User: The target is single-stranded DNA-binding protein.

Target sequence: MGIQVEFNPDLALRDISEFKKGNRKVEECIPENLEAGKAYPFFKKDQRNYWLFGEIPLLQTKGNGVLSRPRASIVMLEATHFLVDGEVYTRGKYKVVEVFRDNKIYFEGLDRVGSKNF

Starting minibinder: GPLTITIDALVENLPVEGDGPAYREEEIDGLRIEYFYEIERLSETEVRITVEIRVGDPNVTVHDVRVHQAVSEVLLFLIRLLRGEPARIRPRVN

This is the structural model for those sequences.
Amino acid sequence: MGIQVEFNPDLALRDISEFKKGNRKVEECIPENLEAGKAYPFFKKDQRNYWLFGEIPLLQTKGNGVLSRPRASIVMLEATHFLVDGEVYTRGKYKVVEVFRDNKIYFEGLDRVGSKNF
Amino acid sequence: GPLTITIDALVENLPVEGDGPAYREEEIDGLRIEYFYEIERLSETEVRITVEIRVGDPNVTVHDVRVHQAVSEVLLFLIRLLRGEPARIRPRVN
Repeated sequence: MGIQVEFNPDLALRDISEFKKGNRKVEECIPENLEAGKAYPFFKKDQRNYWLFGEIPLLQTKGNGVLSRPRASIVMLEATHFLVDGEVYTRGKYKVVEVFRDNKIYFEGLDRVGSKNF
Repeated sequence: GPLTITIDALVENLPVEGDGPAYREEEIDGLRIEYFYEIERLSETEVRITVEIRVGDPNVTVHDVRVHQAVSEVLLFLIRLLRGEPARIRPRVN
């Protein structure tokens, strides 16, 4: 049985407070002052697979089963998969296109049913 | 079975009218994609929007760029719709 490669129609990062509390690295979090036109690094566990040609949302998450809050739209500039002690990670950079304010929508997540396996 | 992706969203403190189910389909570079929308009012202040995205080719997986485009564009459409901005579900693959 093979390992399923991730599907990531969005970039989900933690609130900056988790870095300030010492629970997360700064690149695992959303910068405090997002600015349109600026690029930022990110770091995530697992082999993440992002769309590089188009605009995707940047979501603030607290993890599985918790609602995610839109923070910006972005373009993914690069994403690199790498191994540390047998574990796969993804790091890269994104550029902010539009900062979202006063959003009233939250996402519970994406469910997938029925996929082709080889 | 064919790939189906479901997006669930909670909308707070906006006057969103519930119209019940809606259907749309499109073709992105030869791939038929169906969208099933449902808006359910939960309370005076809360609405749930559910979008089911069904990919019409059973040989297509989540790794196809057309699937990525479709899902990302639905997410952004929902975000922008609720800010009062016009939004379109349109594929952008060059």

Advisor: All structures and outcomes here are computed predictions, with no binding measurements behind them.

User: The first step changes the binder's A to S at position 9. What happens?

Advisor: Predicted affinity falls. A9, in the first strand, rests against target I105 and F107, whereas serine finds no steady contact. The binder also shifts and loses a backbone hydrogen bond to target V113, so the cost may extend beyond this side chain.

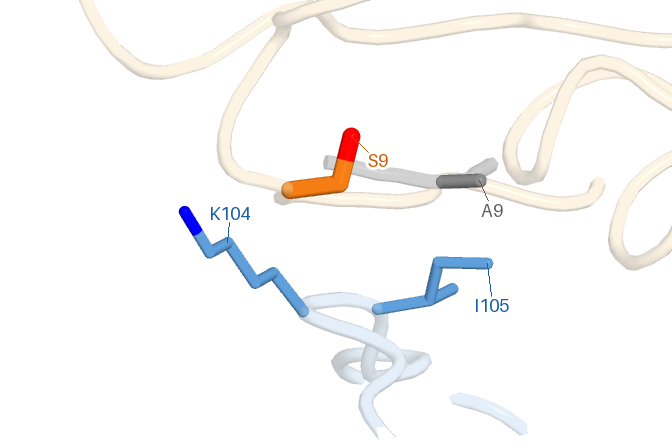
A to S at position 9 near target K104 and I105, with the old binder overlaid on the new pose, old side chain gray, new orange and target residues blue. These views use one predicted model apiece and draw its polar contacts as dashes; a bond that most other predictions lack is treated as absent in the text.

User: What about L to Y at position 76?

Advisor: It ranks far worse. This helix leucine sits among target E55, I56, P57, S73 and F100. Tyrosine keeps those neighbors and adds hydrogen bonds, but binder S72 and R80 lose contacts, suggesting that the larger ring disturbs the helix's fit.

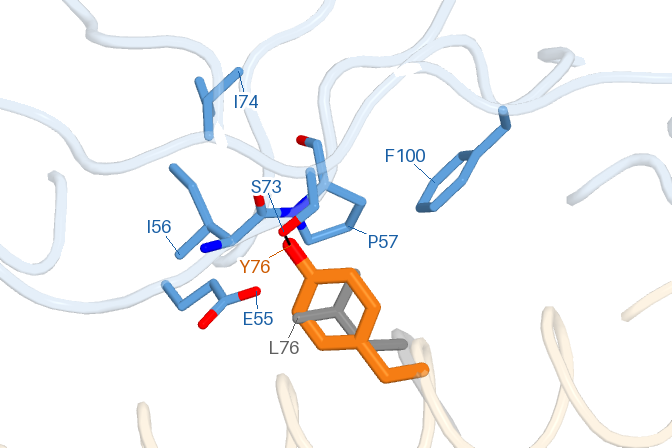
L to Y at position 76, among target E55, I56, P57, S73 and F100.

User: And A to V at position 9 with P to I at position 91?

Advisor: The pair comes out ahead in the prediction and becomes the current lead. V9 loses alanine's contacts, and the first strand gives up backbone bonds as the pose shifts. In the fifth strand, I91 touches target L110 and forms a backbone hydrogen bond with target D111, where proline had no steady contact. Isoleucine supplies the backbone NH that proline lacks, which may help, but neither mutation is tested alone.

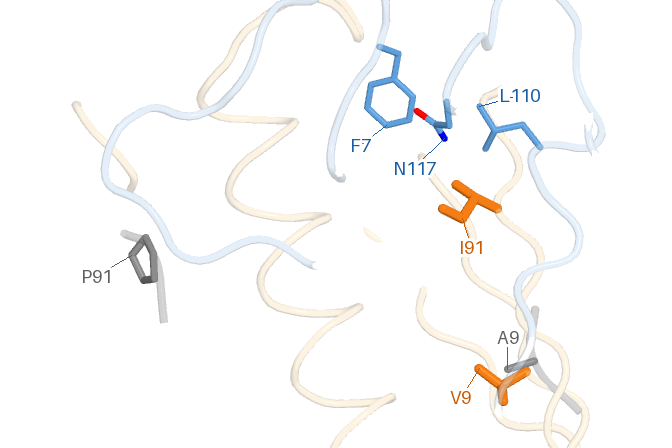
A to V at position 9 and P to I at position 91, old binder overlaid on the new pose, with target F7, L110 and N117.

User: Does E to R at position 52 matter?

Advisor: Predicted affinity holds about level, so the lead stays. Neither residue at this fourth-strand position steadily touches the target, which probably explains why reversing the charge does so little.

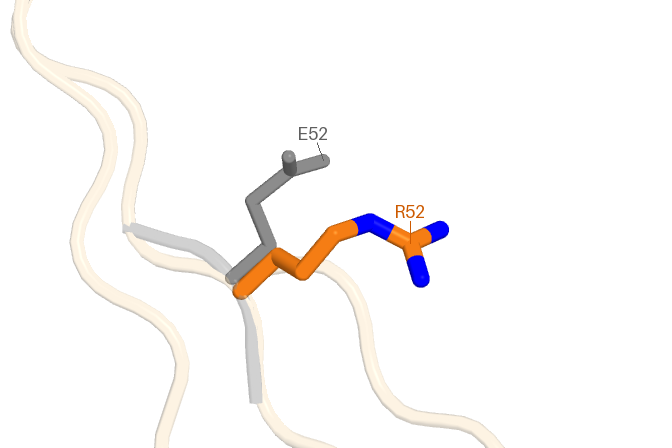
E to R at position 52, with no target residue close enough to draw.

User: How does Q to M at position 69 fare?

Advisor: The modelled interaction gets much weaker. In the helix, Q69 both lies against target W51 and hydrogen-bonds to it. Methionine keeps only the packing, and binder V62 and H63 also lose contacts. The polar amide seems important here.

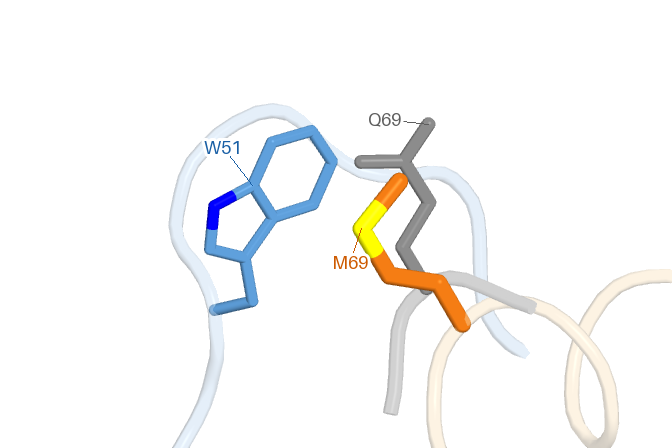
Q to M at position 69, beside target W51.

User: What does L to R at position 76 do?

Advisor: It is expected to hurt badly. The binder can no longer be placed reliably, so the new contacts are unknown. A long, charged side chain presumably fits poorly where leucine nestles against target I56, P57 and F100.

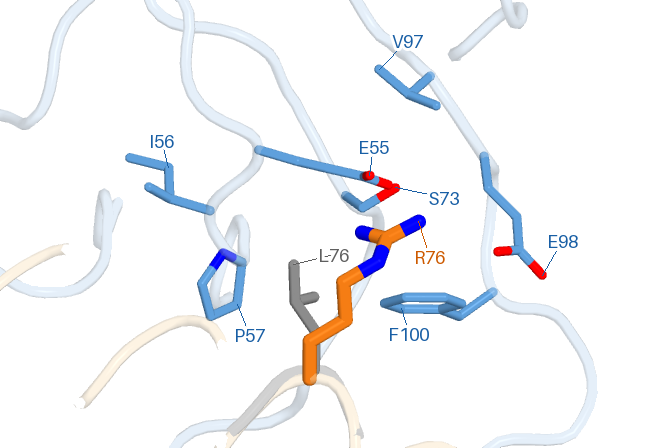
L to R at position 76, overlaid on the earlier pose, with target E55, I56, P57 and F100.

User: Suppose we combine V to A at position 71 and E to D at position 73?

Advisor: That comes out far behind in the prediction. V71 covers target F7 and P9, while alanine only grazes target P9 and L110. Aspartate loses the contact binder E73 makes with target W51. Both helix residues get shorter, and either could be responsible.

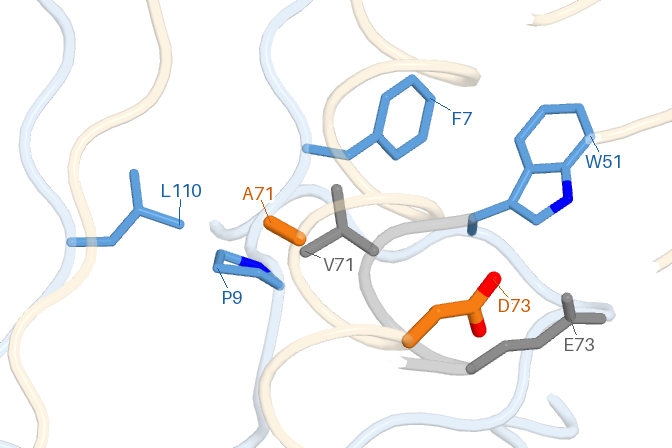
V to A at position 71 and E to D at position 73, with target F7, P9, W51 and L110.

User: And I to A at position 79?

Advisor: Predicted affinity falls sharply. From the helix, I79 reaches target P57, P70, F100, I105 and F107. Alanine retains only P70 and F100, probably leaving this hydrophobic pocket underfilled.

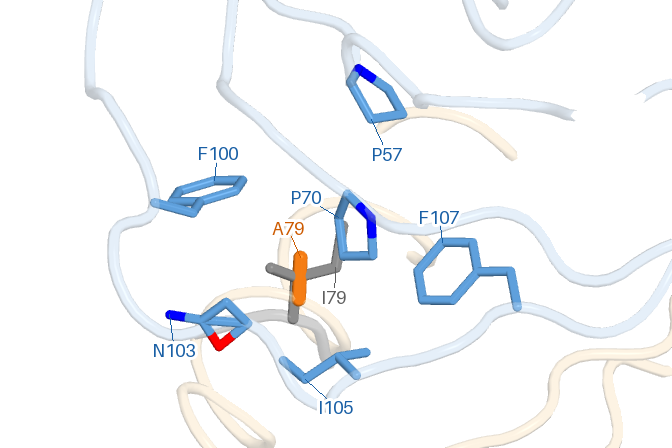
I to A at position 79, among target P57, P70, F100, I105 and F107.

User: What about V to T at position 62 with L to F at position 75?

Advisor: Together they rank far worse. Loop residue 62 trades target F7 for F118. In the helix, F75 keeps leucine's partners, target P9, P57 and F107, but binder H68 and E73 lose contacts. Added polarity at 62 or bulk at 75 could be the cause.

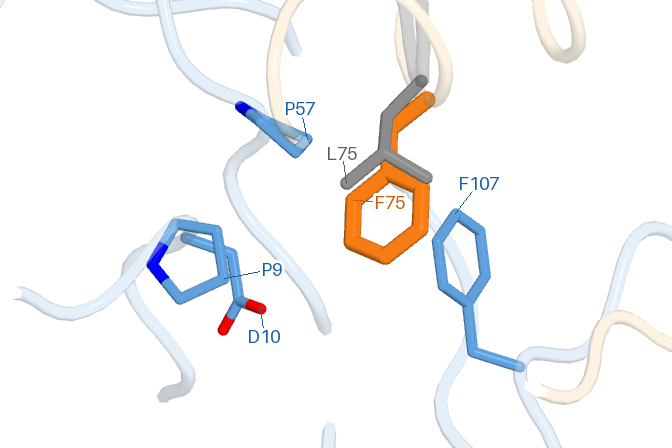
L to F at position 75, with target P9, P57 and F107.

User: How about V to L at position 71?

Advisor: The modelled interaction gets weaker. Leucine still touches target F7 and P9, but binder H68, E73 and L75 each lose a contact. Its extra length may nudge the helix out of place.

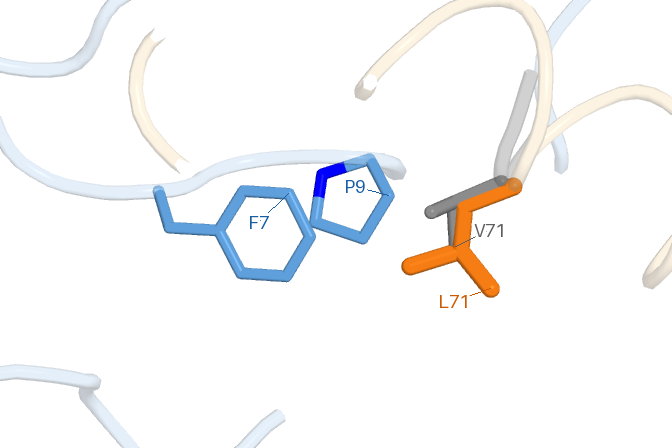
V to L at position 71, beside target F7 and P9.

User: What follows from E to W at position 73 plus R to S at position 80?

Advisor: A large drop in predicted affinity. Binder R80 forms salt bridges with target E55 and E98 and a hydrogen bond with target S73, all lost with serine. Tryptophan also loses glutamate's contact with target W51. The missing charge pairing is a plausible cause, though this step cannot separate the mutations.

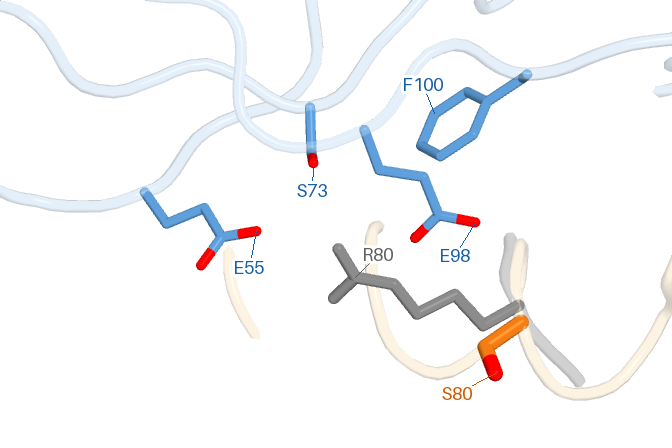
R to S at position 80, with target E55, S73, E98 and F100.

User: And R to L at position 88?

Advisor: This is expected to help, and it joins the current lead. In the fifth strand, R88 forms a salt bridge with target E108. Leucine gives that up but still touches E108 and adds target Y106. Hydrophobic contact with the ring may be worth more than the charge pair.

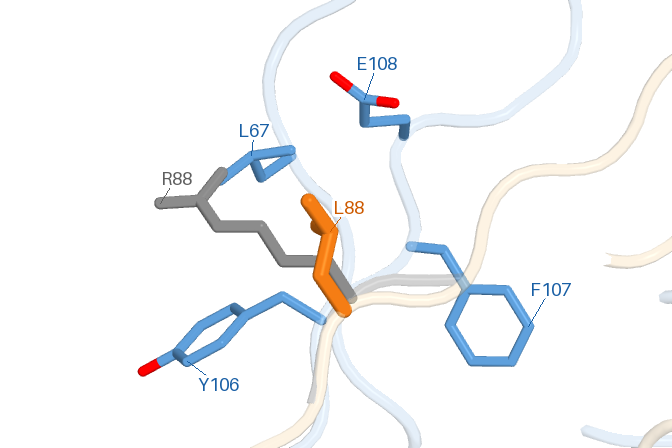
R to L at position 88, with target L67, Y106, F107 and E108.

User: What happens with I to W at position 79?

Advisor: It ranks far worse, and no reliable binding pose emerges. Isoleucine fits against target P70, F100 and F107, where tryptophan is probably too bulky. Taken with alanine, this suggests a pocket for a medium-sized side chain.

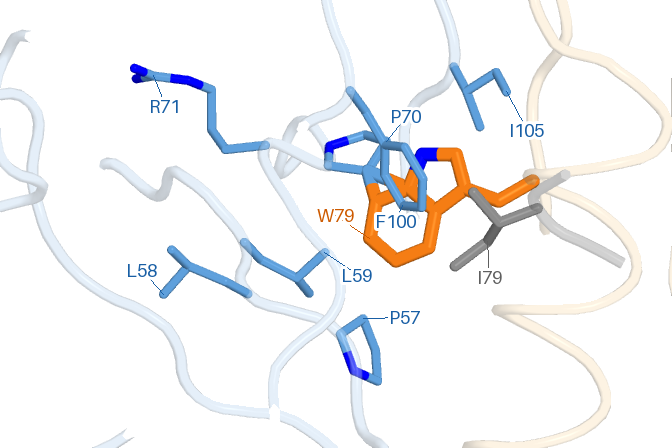
I to W at position 79, with target P57, P70, F100 and I105.

User: And S to T at position 72 alongside R to V at position 83?

Advisor: The modelled interaction weakens greatly. Helix residue S72 hydrogen-bonds to the backbone of target P9 and touches W51 and I56; threonine keeps only I56. In the following loop, valine touches target R101 but loses arginine's salt bridge with target E98. Either loss could matter.

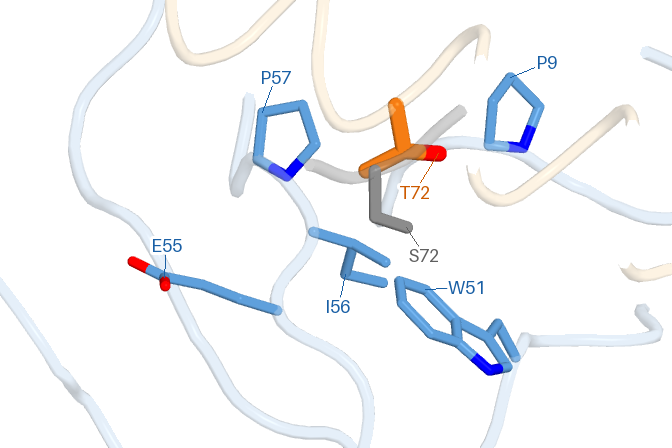
S to T at position 72, with target P9, W51 and I56.

User: What about R to M at position 92?

Advisor: The ranking barely moves, and the lead is unchanged. In the fifth strand, arginine only brushes target L110 and methionine only brushes D111, so neither appears to contribute much.

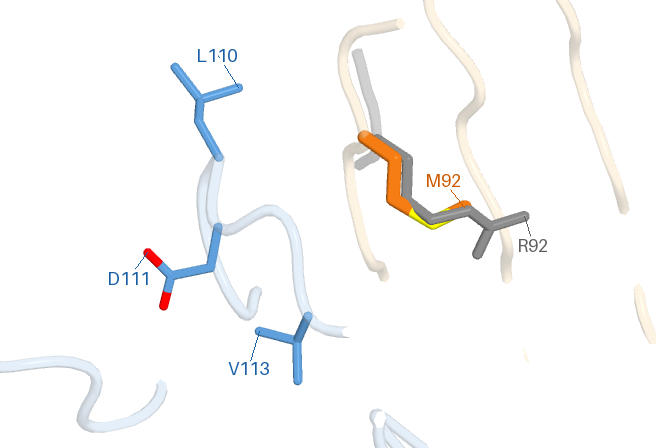
R to M at position 92, near target L110, D111 and V113.

User: How does H to S at position 63 turn out?

Advisor: Predicted affinity rises, and the current lead takes this mutation. Loop residue H63 touches target V5 and bonds through its backbone to target N49, while serine merely skims E6 and N49. Elsewhere, binder I5 gains target F7, binder L10 gains target F118, and binder H68 bonds to the backbone of target E6. The smaller residue may let these settle closer.

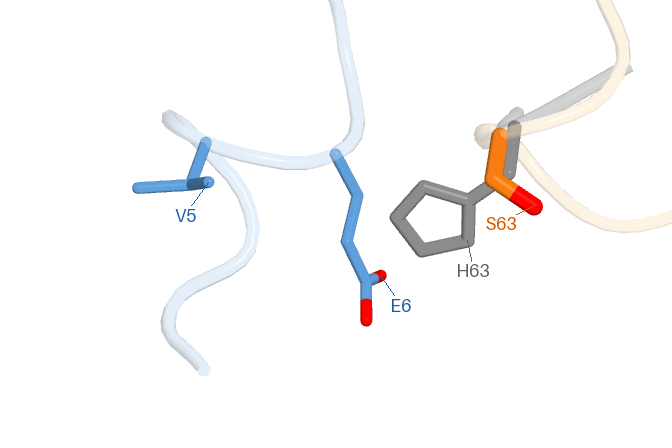
H to S at position 63, near target V5 and E6.

User: And D to F at position 8?

Advisor: It comes out about even in the prediction and is not kept. Binder D8, in the first strand, touches target F118, but phenylalanine finds no steady partner. Contacts gained elsewhere may compensate.

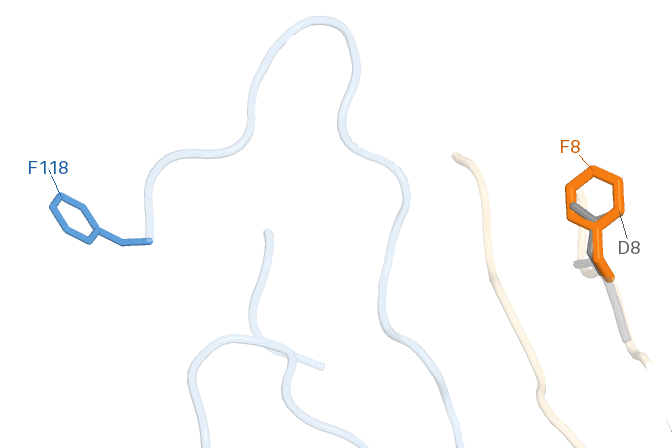
D to F at position 8, near target F118.

User: What does V to I at position 62 change?

Advisor: Little in predicted affinity, so valine stays. Both touch target I3 and F7, and the extra carbon reaches no new partner.

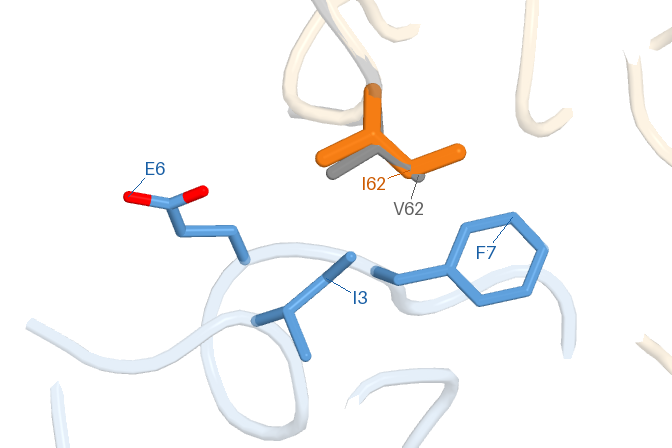
V to I at position 62, with target I3, E6 and F7.

User: And L to M at position 82?

Advisor: It ranks about the same, leaving the lead as it is. Both residues lie against target I105 from the helix's end, which seems to accept either hydrophobic shape.

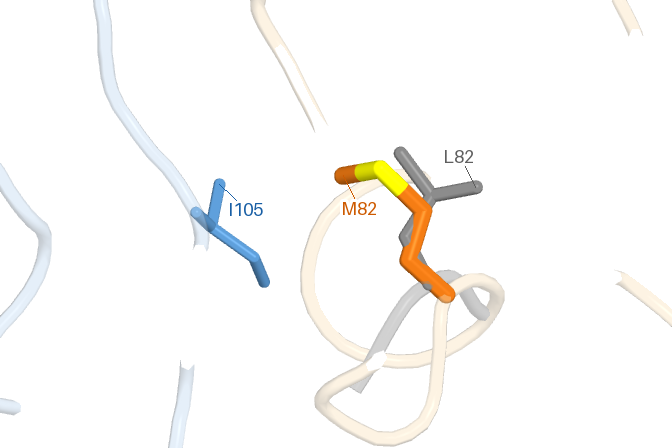
L to M at position 82, beside target I105.

User: Which design is best overall, and what does this target want?

Advisor: The best carries V9, S63, L88 and I91. It ranks far better than the start, with a confidently predicted interface.

Final sequence: GPLTITIDVLVENLPVEGDGPAYREEEIDGLRIEYFYEIERLSETEVRITVEIRVGDPNVTVSDVRVHQAVSEVLLFLIRLLRGEPALIRIRVN

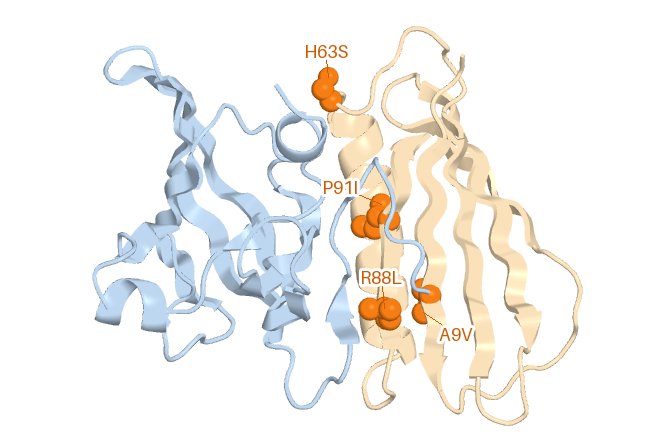
The final complex, with the target pale blue, the binder pale orange and side chains that differ from the start as orange spheres.

The predictions favor a closely fitted helix with medium-sized hydrophobic side chains: binder V71 on target F7 and P9, L75 on target P57 and F107, L76 on target I56, P57 and F100, and I79 on target P70, F100 and F107. Polar binder residues surround them, with Q69 bonding to target W51, S72 to the backbone of target P9, and R80 and R83 pairing with the target's acidic patch at E55 and E98. Positions 72, 75, 80 and 83 change only in paired mutations, so their individual importance is less certain.

The predictions also favor a small residue at binder position 63 and a hydrophobic fifth strand, where binder A87 and I89 pair with the target backbone from K104 to E108, L88 covers target Y106, and I91 meets target F7, F107 and L110. They disfavor large rings at binder positions 76 and 79, arginine at 76, alanine at 79, a longer side chain at 71 and loss of the amide at 69.